The target is a fimbrial protein from Escherichia coli.

Target sequence: MKLNRLLCVFLIAMLNINSAGASTKTLSSTLTINANFFAPSCDITVPSEHSLGLLTPGDNVEHNKINIEISCQGNYSYNTGLVASVIKGGGLDTSQTSVQMLVNDNKNGVFLSLKDDKNNLIKMTGDKLDVFCVGAPGKRNCSIIPITNVLSDATTGLVIAVIRFSIVYS

Starting nanobody, numbered sequentially along the chain: QLQLVESGGGLVQAGGSMRLSCAASRNIRILVWGWHRQAPGKQRELVAKIFGRFPIYADSVKGRFTISRDNTKNTVYLQMNSLKVEDTAVYYCAAEDADTIEAYWGQGTQVTVSS

The two are predicted to dock like this:
């Protein structure tokens, strides 16, 4: 009887480790149409989740690229771009390019930045003036590089941030 | 309400340079500044626009013209180098409000390139 409880405790401990690995990084697209005229429709395709793996203390660590596909109909004379917004995370830093990630909804000493394909840091303000990945309509891909800064005293656990990407038209 | 005022036009010899300016009459957030031109008997055409900080040029002016903006002055500029007789036109500035998407046009400034 006691040996079976030791096996159950061992199994519960392994399940706790595995279940703590659940991560949600929600990427969503939002199309806003603000016109008295016809406005074009575009689609964004992004992963619903992007894992950064196990993080250790360190500065400016680059991670695997996130590919964002933008697909608009037709041969138009307008341009499109993307804006990034923080939906879940701590506040932005003074440069508006770094957000603290959360462990159980608390700040933990892990900071996330995003870099575009022009090697520029993205301001995650949601403001149309902070547009990146500007291009002609049709189908194109935008690559962004996540960058982490992890303090030596960062809290352990599953870190999460939620970033939303939205289309801006010109 | 909102007025766009162009300046800097006039007469210039071919191969010369000219800088156009356009200022908004009040402090608003402009998403897109544009320069268009209309030669006599032709349709108005886009010359350049600046979407946020990203410039976009018509093929006919790439490498010769440079668009820039100064948000502290609510002003857009068009630096025109290596001017050709074909560049002769009335140049209009345009602005799109970032919040409302309303478009505004200036009254135009004449640019004449003599051979």
């Amino acid at each position: 009887m006691k040996l079976n409880r030791l096996l159950c405790v061992f199994l519960i401990a392994m399940l706790n480790i595995n279940s703590a690995g659940a991560s949600t990084k929600t990427l969503s697209s939002t199309l806003t149409i603000n016109a008295n005229f016809f406005a074009p429709s575009c689609d964004i395709t992004v992963p619903s989740e992007h894992s950064l793996g196990l993080l250790t203390p360190g500065d400016n660590v680059e991670h695997n690229k996130i590919n964002i596909e933008i697909s608009c109909q037709g041969n138009y004379s307008y341009n499109t771009g993307l804006v990034a917004s923080v939906i879940k995370g701590g506040g932005l830093d003074t440069s508006q390019t770094s957000v603290q990630m959360l462990v159980n909804d608390n700040k933990n000493g892990v900071f996330l930045s995003l870099k575009d394909d022009k090697n520029n840091l993205i301001k995650m303000t949601g403001d149309k003036l902070d547009v990146f990945c500007v291009g002609a309509p049709g189908k194109r891909n935008c690559s962004i590089i996540p960058i982490t800064n992890v303090l030596s005293d960062a809290t352990t656990g599953l870190v999460i941030a939620v970033i939303r990407f939205s289309i801006v038209y010109s | 309400q909102l007025q766009l005022v162009e300046s800097g036009g006039g007469l210039v010899q071919a191969g010369g340079s000219m800088r156009l300016s356009c200022a908004a009459s009040r402090n608003i957030r402009i998403l897109v500044w544009g320069w268009h031109r209309q030669a006599p008997g032709k349709q108005r055409e886009l010359v350049a626009k600046i979407f946020g900080r990203f410039p976009i040029y018509a093929d006919s002016v790439k490498g010769r013209f440079t668009i820039s903006r100064d948000n502290t002055k609510n002003t857009v500029y068009l630096q025109m180098n290596s001017l050709k007789v074909e560049d002769t036109a009335v140049y209009y500035c345009a602005a799109e409000d970032a919040d409302t998407i309303e478009a505004y046009w200036g009254q135009g400034t004449q640019v004449t390139v003599s051979s």

Every structure and binding outcome here comes from prediction, not measurement.

Round 1. Here F54L lowers predicted binding relative to the starting design, which serves as the reference. The binder's Phe54, in CDR2, lies against a hydrophobic loop stretch made of target Val131, Phe132 and Val134. With leucine, the complex has no reliable modelled arrangement. Leucine is also nonpolar, so the patch may need the breadth of an aromatic ring. Phe54 stays.

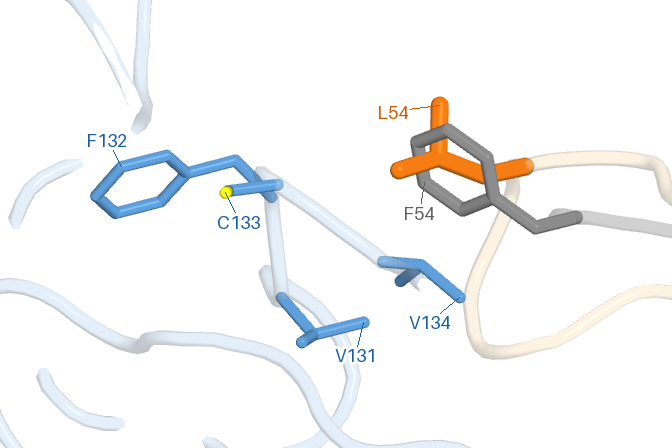
F54L beside target Val131, Phe132, Cys133 and Val134, with the old side chain in gray, the new one in orange and target residues in blue. Only one of the repeated predictions is pictured each time, with dashes for its possible hydrogen bonds; some don't hold up in repeat predictions, and the text doesn't count them.

Round 2. Consider A98S, which is predicted to worsen binding. Ala98, in the binder's CDR3, makes a backbone hydrogen bond to target Lys128. Serine could in principle keep that bond, but the variant cannot be placed on the target with confidence, so the contacts do not explain the cost of the added hydroxyl. The change is dropped.

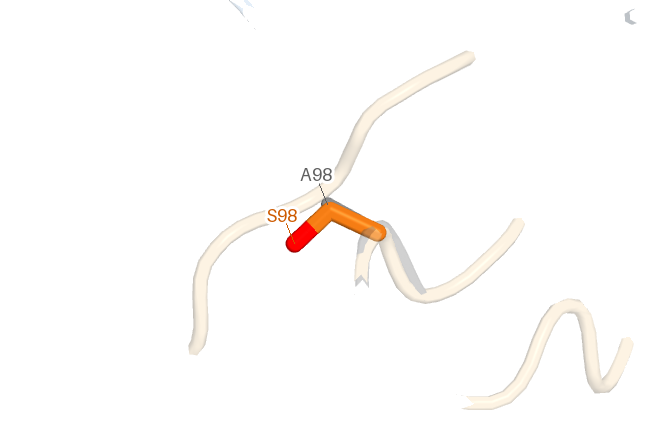
A98S, with the variant laid onto the reference pose and no target residue near enough to draw.

Round 3. LOG variant=K49Q outcome: binder predicted to be far looser than the reference. Lys49 in CDR2 hydrogen-bonds to target Asn79 and Ser170 and also rests against Asn79. The glutamine variant yields no trustworthy pose. Glutamine can donate hydrogen bonds, but it is shorter and neutral, which suggests that bridging these two strand residues takes lysine's reach or charge. Lys49 is kept.

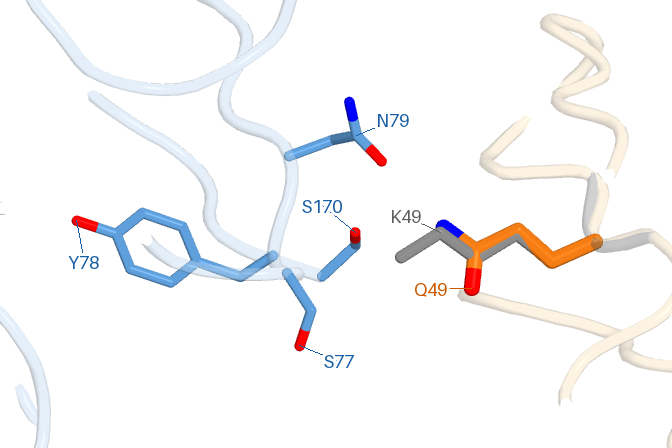
K49Q overlaid on the reference pose, near target Ser77, Tyr78, Asn79 and Ser170.

Round 4. Here V32G sharply lowers predicted binding. The binder's Val32, in CDR1, sits against target Ser170, and the glycine variant has no dependable placement. Removing the branched side chain may both leave a gap and loosen the CDR1 backbone. The reference is unchanged.

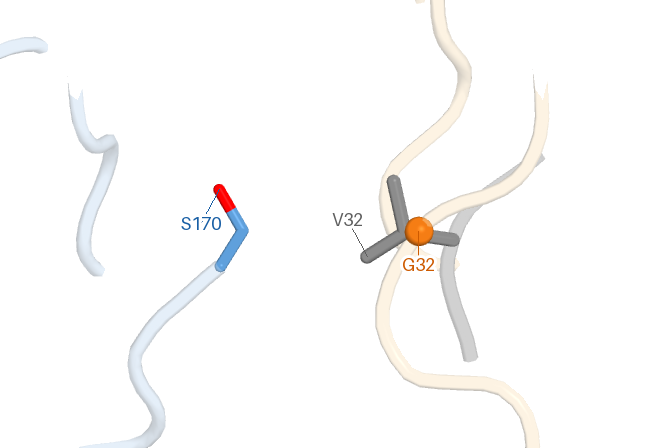
V32G overlaid on the reference pose, next to target Ser170.

Round 5. Consider I101N, which is predicted to improve binding. Ile101 in CDR3 only grazes target Lys128, and asparagine makes similarly faint contact with target Lys128 and Leu3. A polar amide may suit the neighborhood of a lysine better than a hydrophobic branch does, though such light contacts hardly account for the gain. The I101N design becomes the reference.

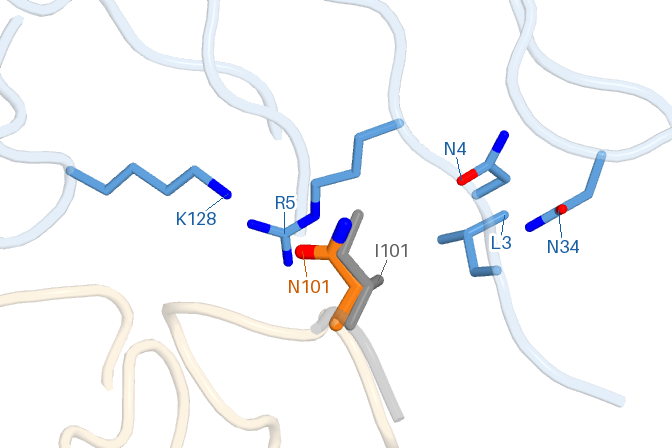
I101N with target Leu3, Asn4, Arg5, Asn34 and Lys128.

Round 6. LOG variant=E102W outcome: binder predicted to be on par with the reference. Neither glutamate nor tryptophan at this CDR3 position holds a lasting contact with the target. That probably explains why trading a negative charge for a large ring matters so little. The change is not carried forward.

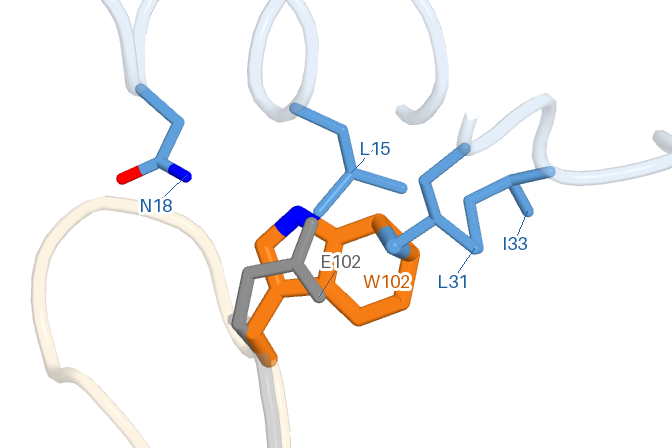
E102W, with the earlier binder laid onto the new pose and target Leu15, Asn18, Leu31 and Ile33 drawn.

Round 7. Here I30L/L31V lowers predicted binding. In CDR1, residue 30 brushes target Leu129 both before and after, while Val31 keeps leucine's contact with target Lys128 and adds Leu129. Elsewhere, the binder's Phe51 gains target Lys128 but loses Thr80, its Glu96 forms a salt bridge with Lys128, and its Ala98 loses the backbone hydrogen bond to that lysine. The new contacts apparently fail to repay the rearrangement, and neither change can be blamed alone. Both are dropped.

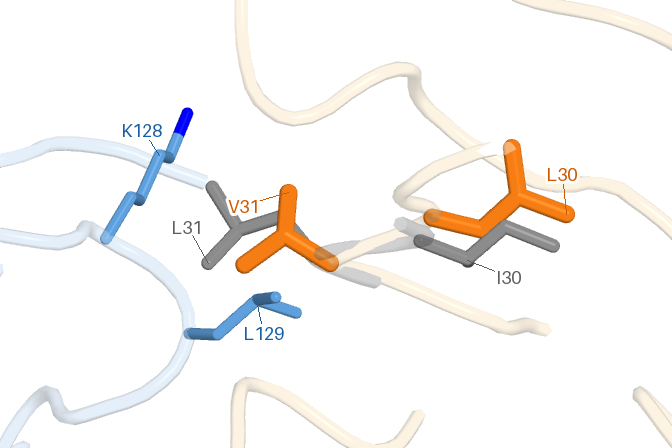
I30L/L31V near target Lys128 and Leu129, with the earlier binder laid onto the new pose.

Round 8. Consider V32N, which is expected to worsen binding. In the current reference the binder's Val32 only skims target Ser170, and asparagine does the same, so the contacts leave the loss unexplained. Since glycine also fares badly here, valine's nonpolar branch may help hold CDR1 in shape. Val32 stays.

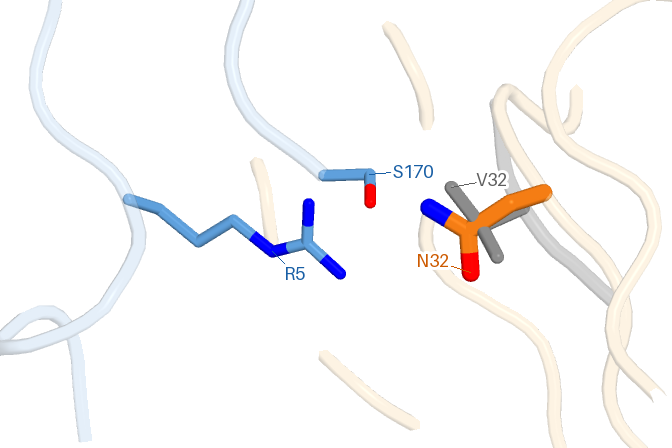
V32N with target Arg5 and Ser170.

Round 9. LOG variant=L31Y/F51L outcome: binder predicted to be far looser than the reference. Leu31 in CDR1 leans on target Lys128, while Phe51 in CDR2 nestles among target Asn79, Thr80, Val131, Val134, Val168, Tyr169 and Ser170. No reliable pose emerges for the variant. Tyrosine may crowd the Lys128 loop and leucine may underfill the ring's site, but this round cannot separate the two effects. Neither change is kept.

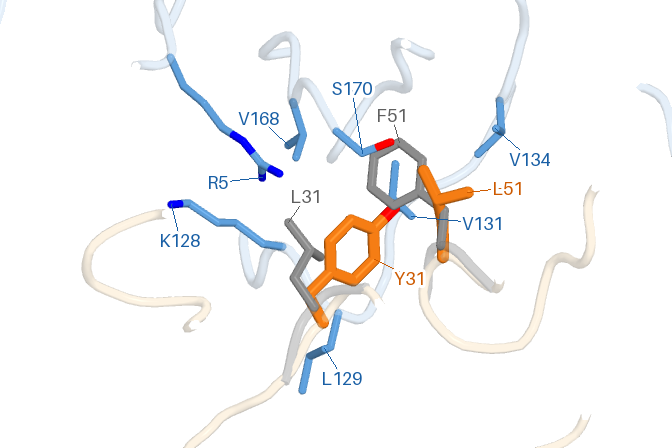
L31Y/F51L overlaid on the reference pose, with target residues including Lys128, Leu129, Val131, Val134, Val168 and Ser170.

Round 10. Here G52A raises predicted binding. Gly52 in CDR2 makes only glancing contact with target Leu129 and Val131, whereas alanine settles against Leu129. The binder's neighboring Arg53 gains a hydrogen bond to the backbone of target Val131, and its Phe51 loses contact with target Tyr169. The methyl group plausibly fills a small hydrophobic gap and steadies the loop. G52A joins I101N in the reference.

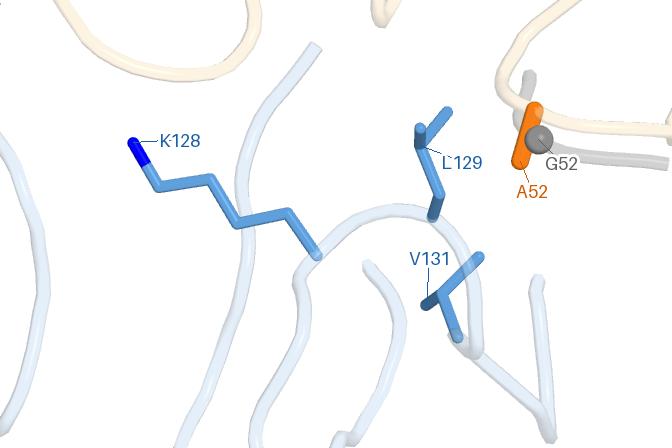
G52A beside target Lys128, Leu129 and Val131.

Round 11. Consider I56Y/E96Y, which is predicted to worsen binding greatly. Ile56 in CDR2 rests on target Asn79, while Glu96 in CDR3 has no persistent target partner. The variant's position on the target is uncertain. A bulky ring could crowd Asn79, or replacing the glutamate could disturb CDR3, and neither change is tested alone. The reference stands.

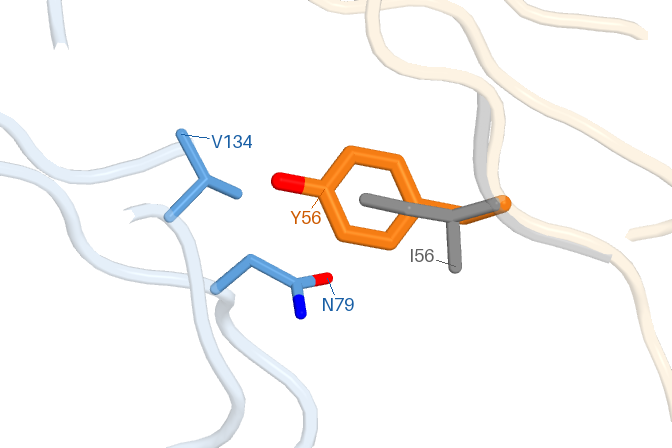
I56Y overlaid on the reference pose, near target Asn79 and Val134.

Round 12. LOG variant=L31D/F51L outcome: binder predicted to be far looser than the reference. Beforehand, the binder's Leu31 lies against target Lys128, and its Phe51 spans the strand residues around target Asn79 and Val168 as well as the loop valines. Afterward there is no credible pose. Aspartate might be expected to pair with the lysine, but any such benefit fails to rescue a design that also lacks the ring at 51. Both changes are discarded.

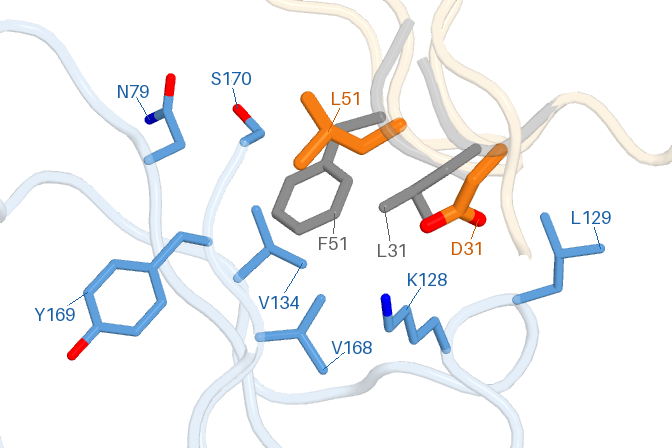
L31D/F51L overlaid on the reference pose, with target residues including Asn79, Lys128, Leu129, Val134 and Val168.

Round 13. Here F54D steeply lowers predicted binding. The binder's Phe54 now covers target Val131 and Val134, and the aspartate variant cannot be placed reliably. A carboxylate against two valines would give up water with no polar side chain to compensate. Together with F54L, this suggests that the patch prefers an aromatic ring and is especially unsuited to a small charged group. The change is rejected.

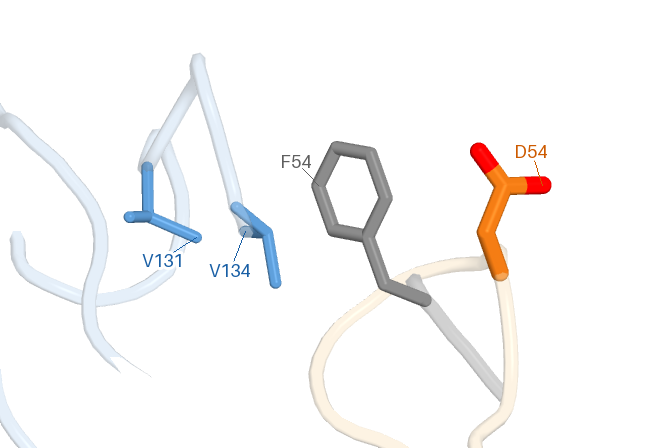
F54D overlaid on the reference pose, beside target Val131 and Val134.

Round 14. Consider F51L/E102G, which is computed to make binding much worse. The binder's Leu51 keeps target Val134 and Ser170 but gives up phenylalanine's packing against Asn79, Thr80, Val131 and Val168. The hydrogen bonds from binder Lys49 to target Ser170 and from binder Arg53 to the target Val131 backbone also disappear. Residue 102 has no stable target contact as either glutamate or glycine, so suspicion falls on F51L, although the pair alone cannot establish that. Neither is retained.

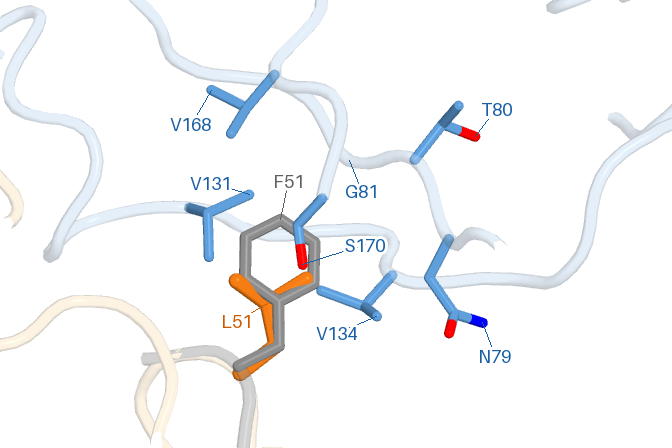
F51L among target Asn79, Thr80, Gly81, Val131, Val134, Val168 and Ser170.

Round 15. LOG variant=R29L outcome: binder predicted to be far looser than the reference. Arg29 in CDR1 forms a salt bridge with target Asp127 and lies along Leu129. Leucine preserves the nonpolar contact with Leu129 but cannot pair with the aspartate. The charge pair therefore seems to be arginine's main contribution, and Arg29 stays.

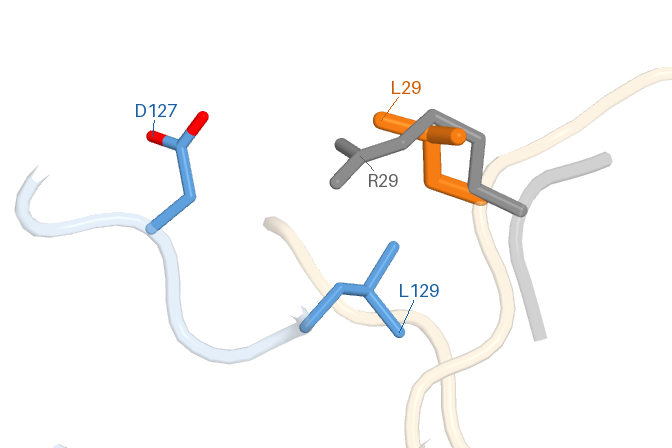
R29L next to target Asp127 and Leu129.

Round 16. Here F51L alone greatly lowers predicted binding. The binder's Phe51 contacts target Asn79, Thr80, Val131, Val134, Val168 and Ser170, while the leucine variant finds no dependable pose. A broad, flat ring appears necessary to fill this junction of strands and loop. The change is sufficient for a loss like those in rounds 9, 12 and 14, which leaves the separate effects of L31Y, L31D and E102G unknown. Phe51 is kept.

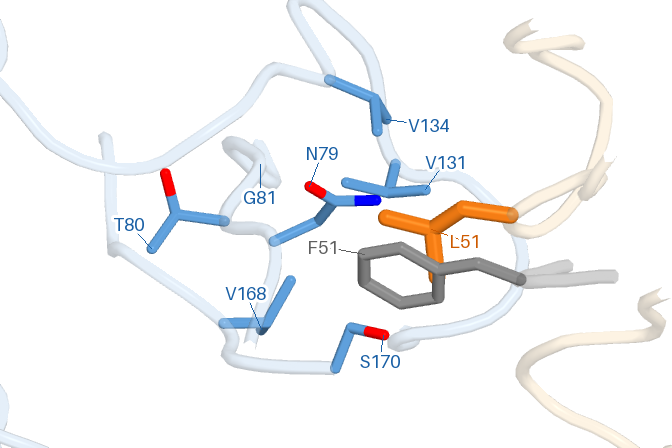
F51L with target Asn79, Thr80, Gly81, Val131, Val134, Val168 and Ser170 around it.

Round 17. Consider R53F, which is predicted to worsen binding severely. Arg53 in CDR2 makes the hydrogen bond to the target Val131 backbone that arrives with G52A. The phenylalanine variant has no well-defined pose. Its side chain offers neither hydrogen-bond donors nor positive charge, and either loss could matter beside a target loop carrying Asp127 and Asp130. Arg53 remains.

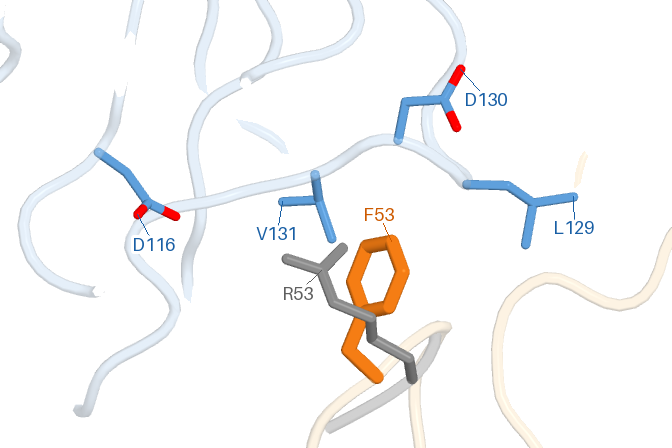
R53F overlaid on the reference pose, near target Asp116, Leu129, Asp130 and Val131.

Round 18. LOG variant=F54Y/N101G outcome: binder predicted to be tighter than the reference. The binder's Tyr54 covers target Val131 and Val134 just as phenylalanine does. In the reference, binder Asn101 now hydrogen-bonds to target Lys128; glycine has no lasting target contact, and the backbone bond from binder Ala98 to Lys128 goes too. These contacts do not explain the gain. Tyrosine may offer a better-solvated ring edge, or glycine may relax CDR3, but neither can take the credit alone. Both are carried forward.

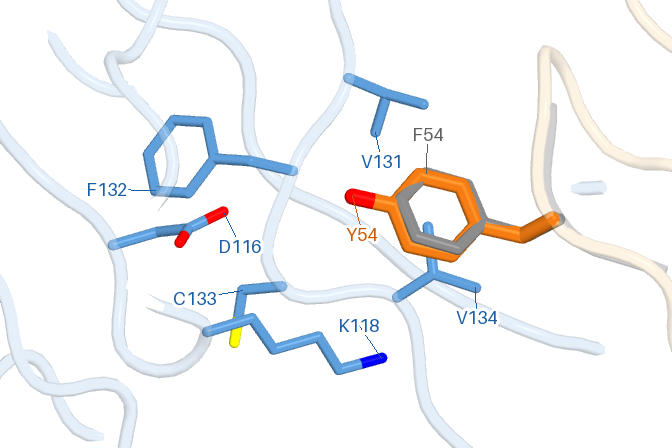
F54Y with target Asp116, Lys118, Val131, Phe132, Cys133 and Val134.

The best design overall carries G52A/F54Y/I101G relative to the start. Its predicted binding is far better, and its interface is modelled with confidence.

Final sequence: QLQLVESGGGLVQAGGSMRLSCAASRNIRILVWGWHRQAPGKQRELVAKIFARYPIYADSVKGRFTISRDNTKNTVYLQMNSLKVEDTAVYYCAAEDADTGEAYWGQGTQVTVSS

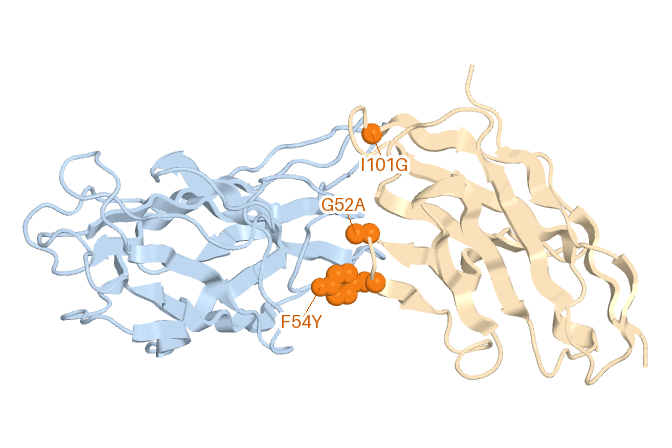
The whole final complex, with the target in pale blue, the binder in pale orange and side chains that differ from the start as orange spheres.

For this target, the predictions favor a binder that leads with CDR2. Phe51 supplies an aromatic ring where target Asn79, Thr80, Val168 and Ser170 meet the loop residues Val131 and Val134, and a second ring at binder position 54, tyrosine in the best design, covers those same valines. Alanine at 52 adds a small nonpolar contact with target Leu129. Long, positive binder side chains flank this core, with Lys49 bonding to target Asn79 and Ser170 and Arg53 to the Val131 backbone, while the binder's Ile56 rests on Asn79.

In CDR1, the predictions favor arginine at 29 to pair with target Asp127, and valine at 32 beside target Ser170. The binder's Leu31 lies against target Lys128 and Leu129, though it is never varied alone. CDR3 contributes little direct contact in the best design, yet alanine is preferred to serine at 98, and the better designs carry asparagine or glycine at 101 in place of isoleucine.

The predictions argue against replacing either aromatic ring with leucine, placing aspartate against the target's valines, neutralizing binder positions 29, 49 or 53, and exchanging the binder's Val32 for glycine or asparagine. The pairs I30L/L31V and I56Y/E96Y are also disfavored.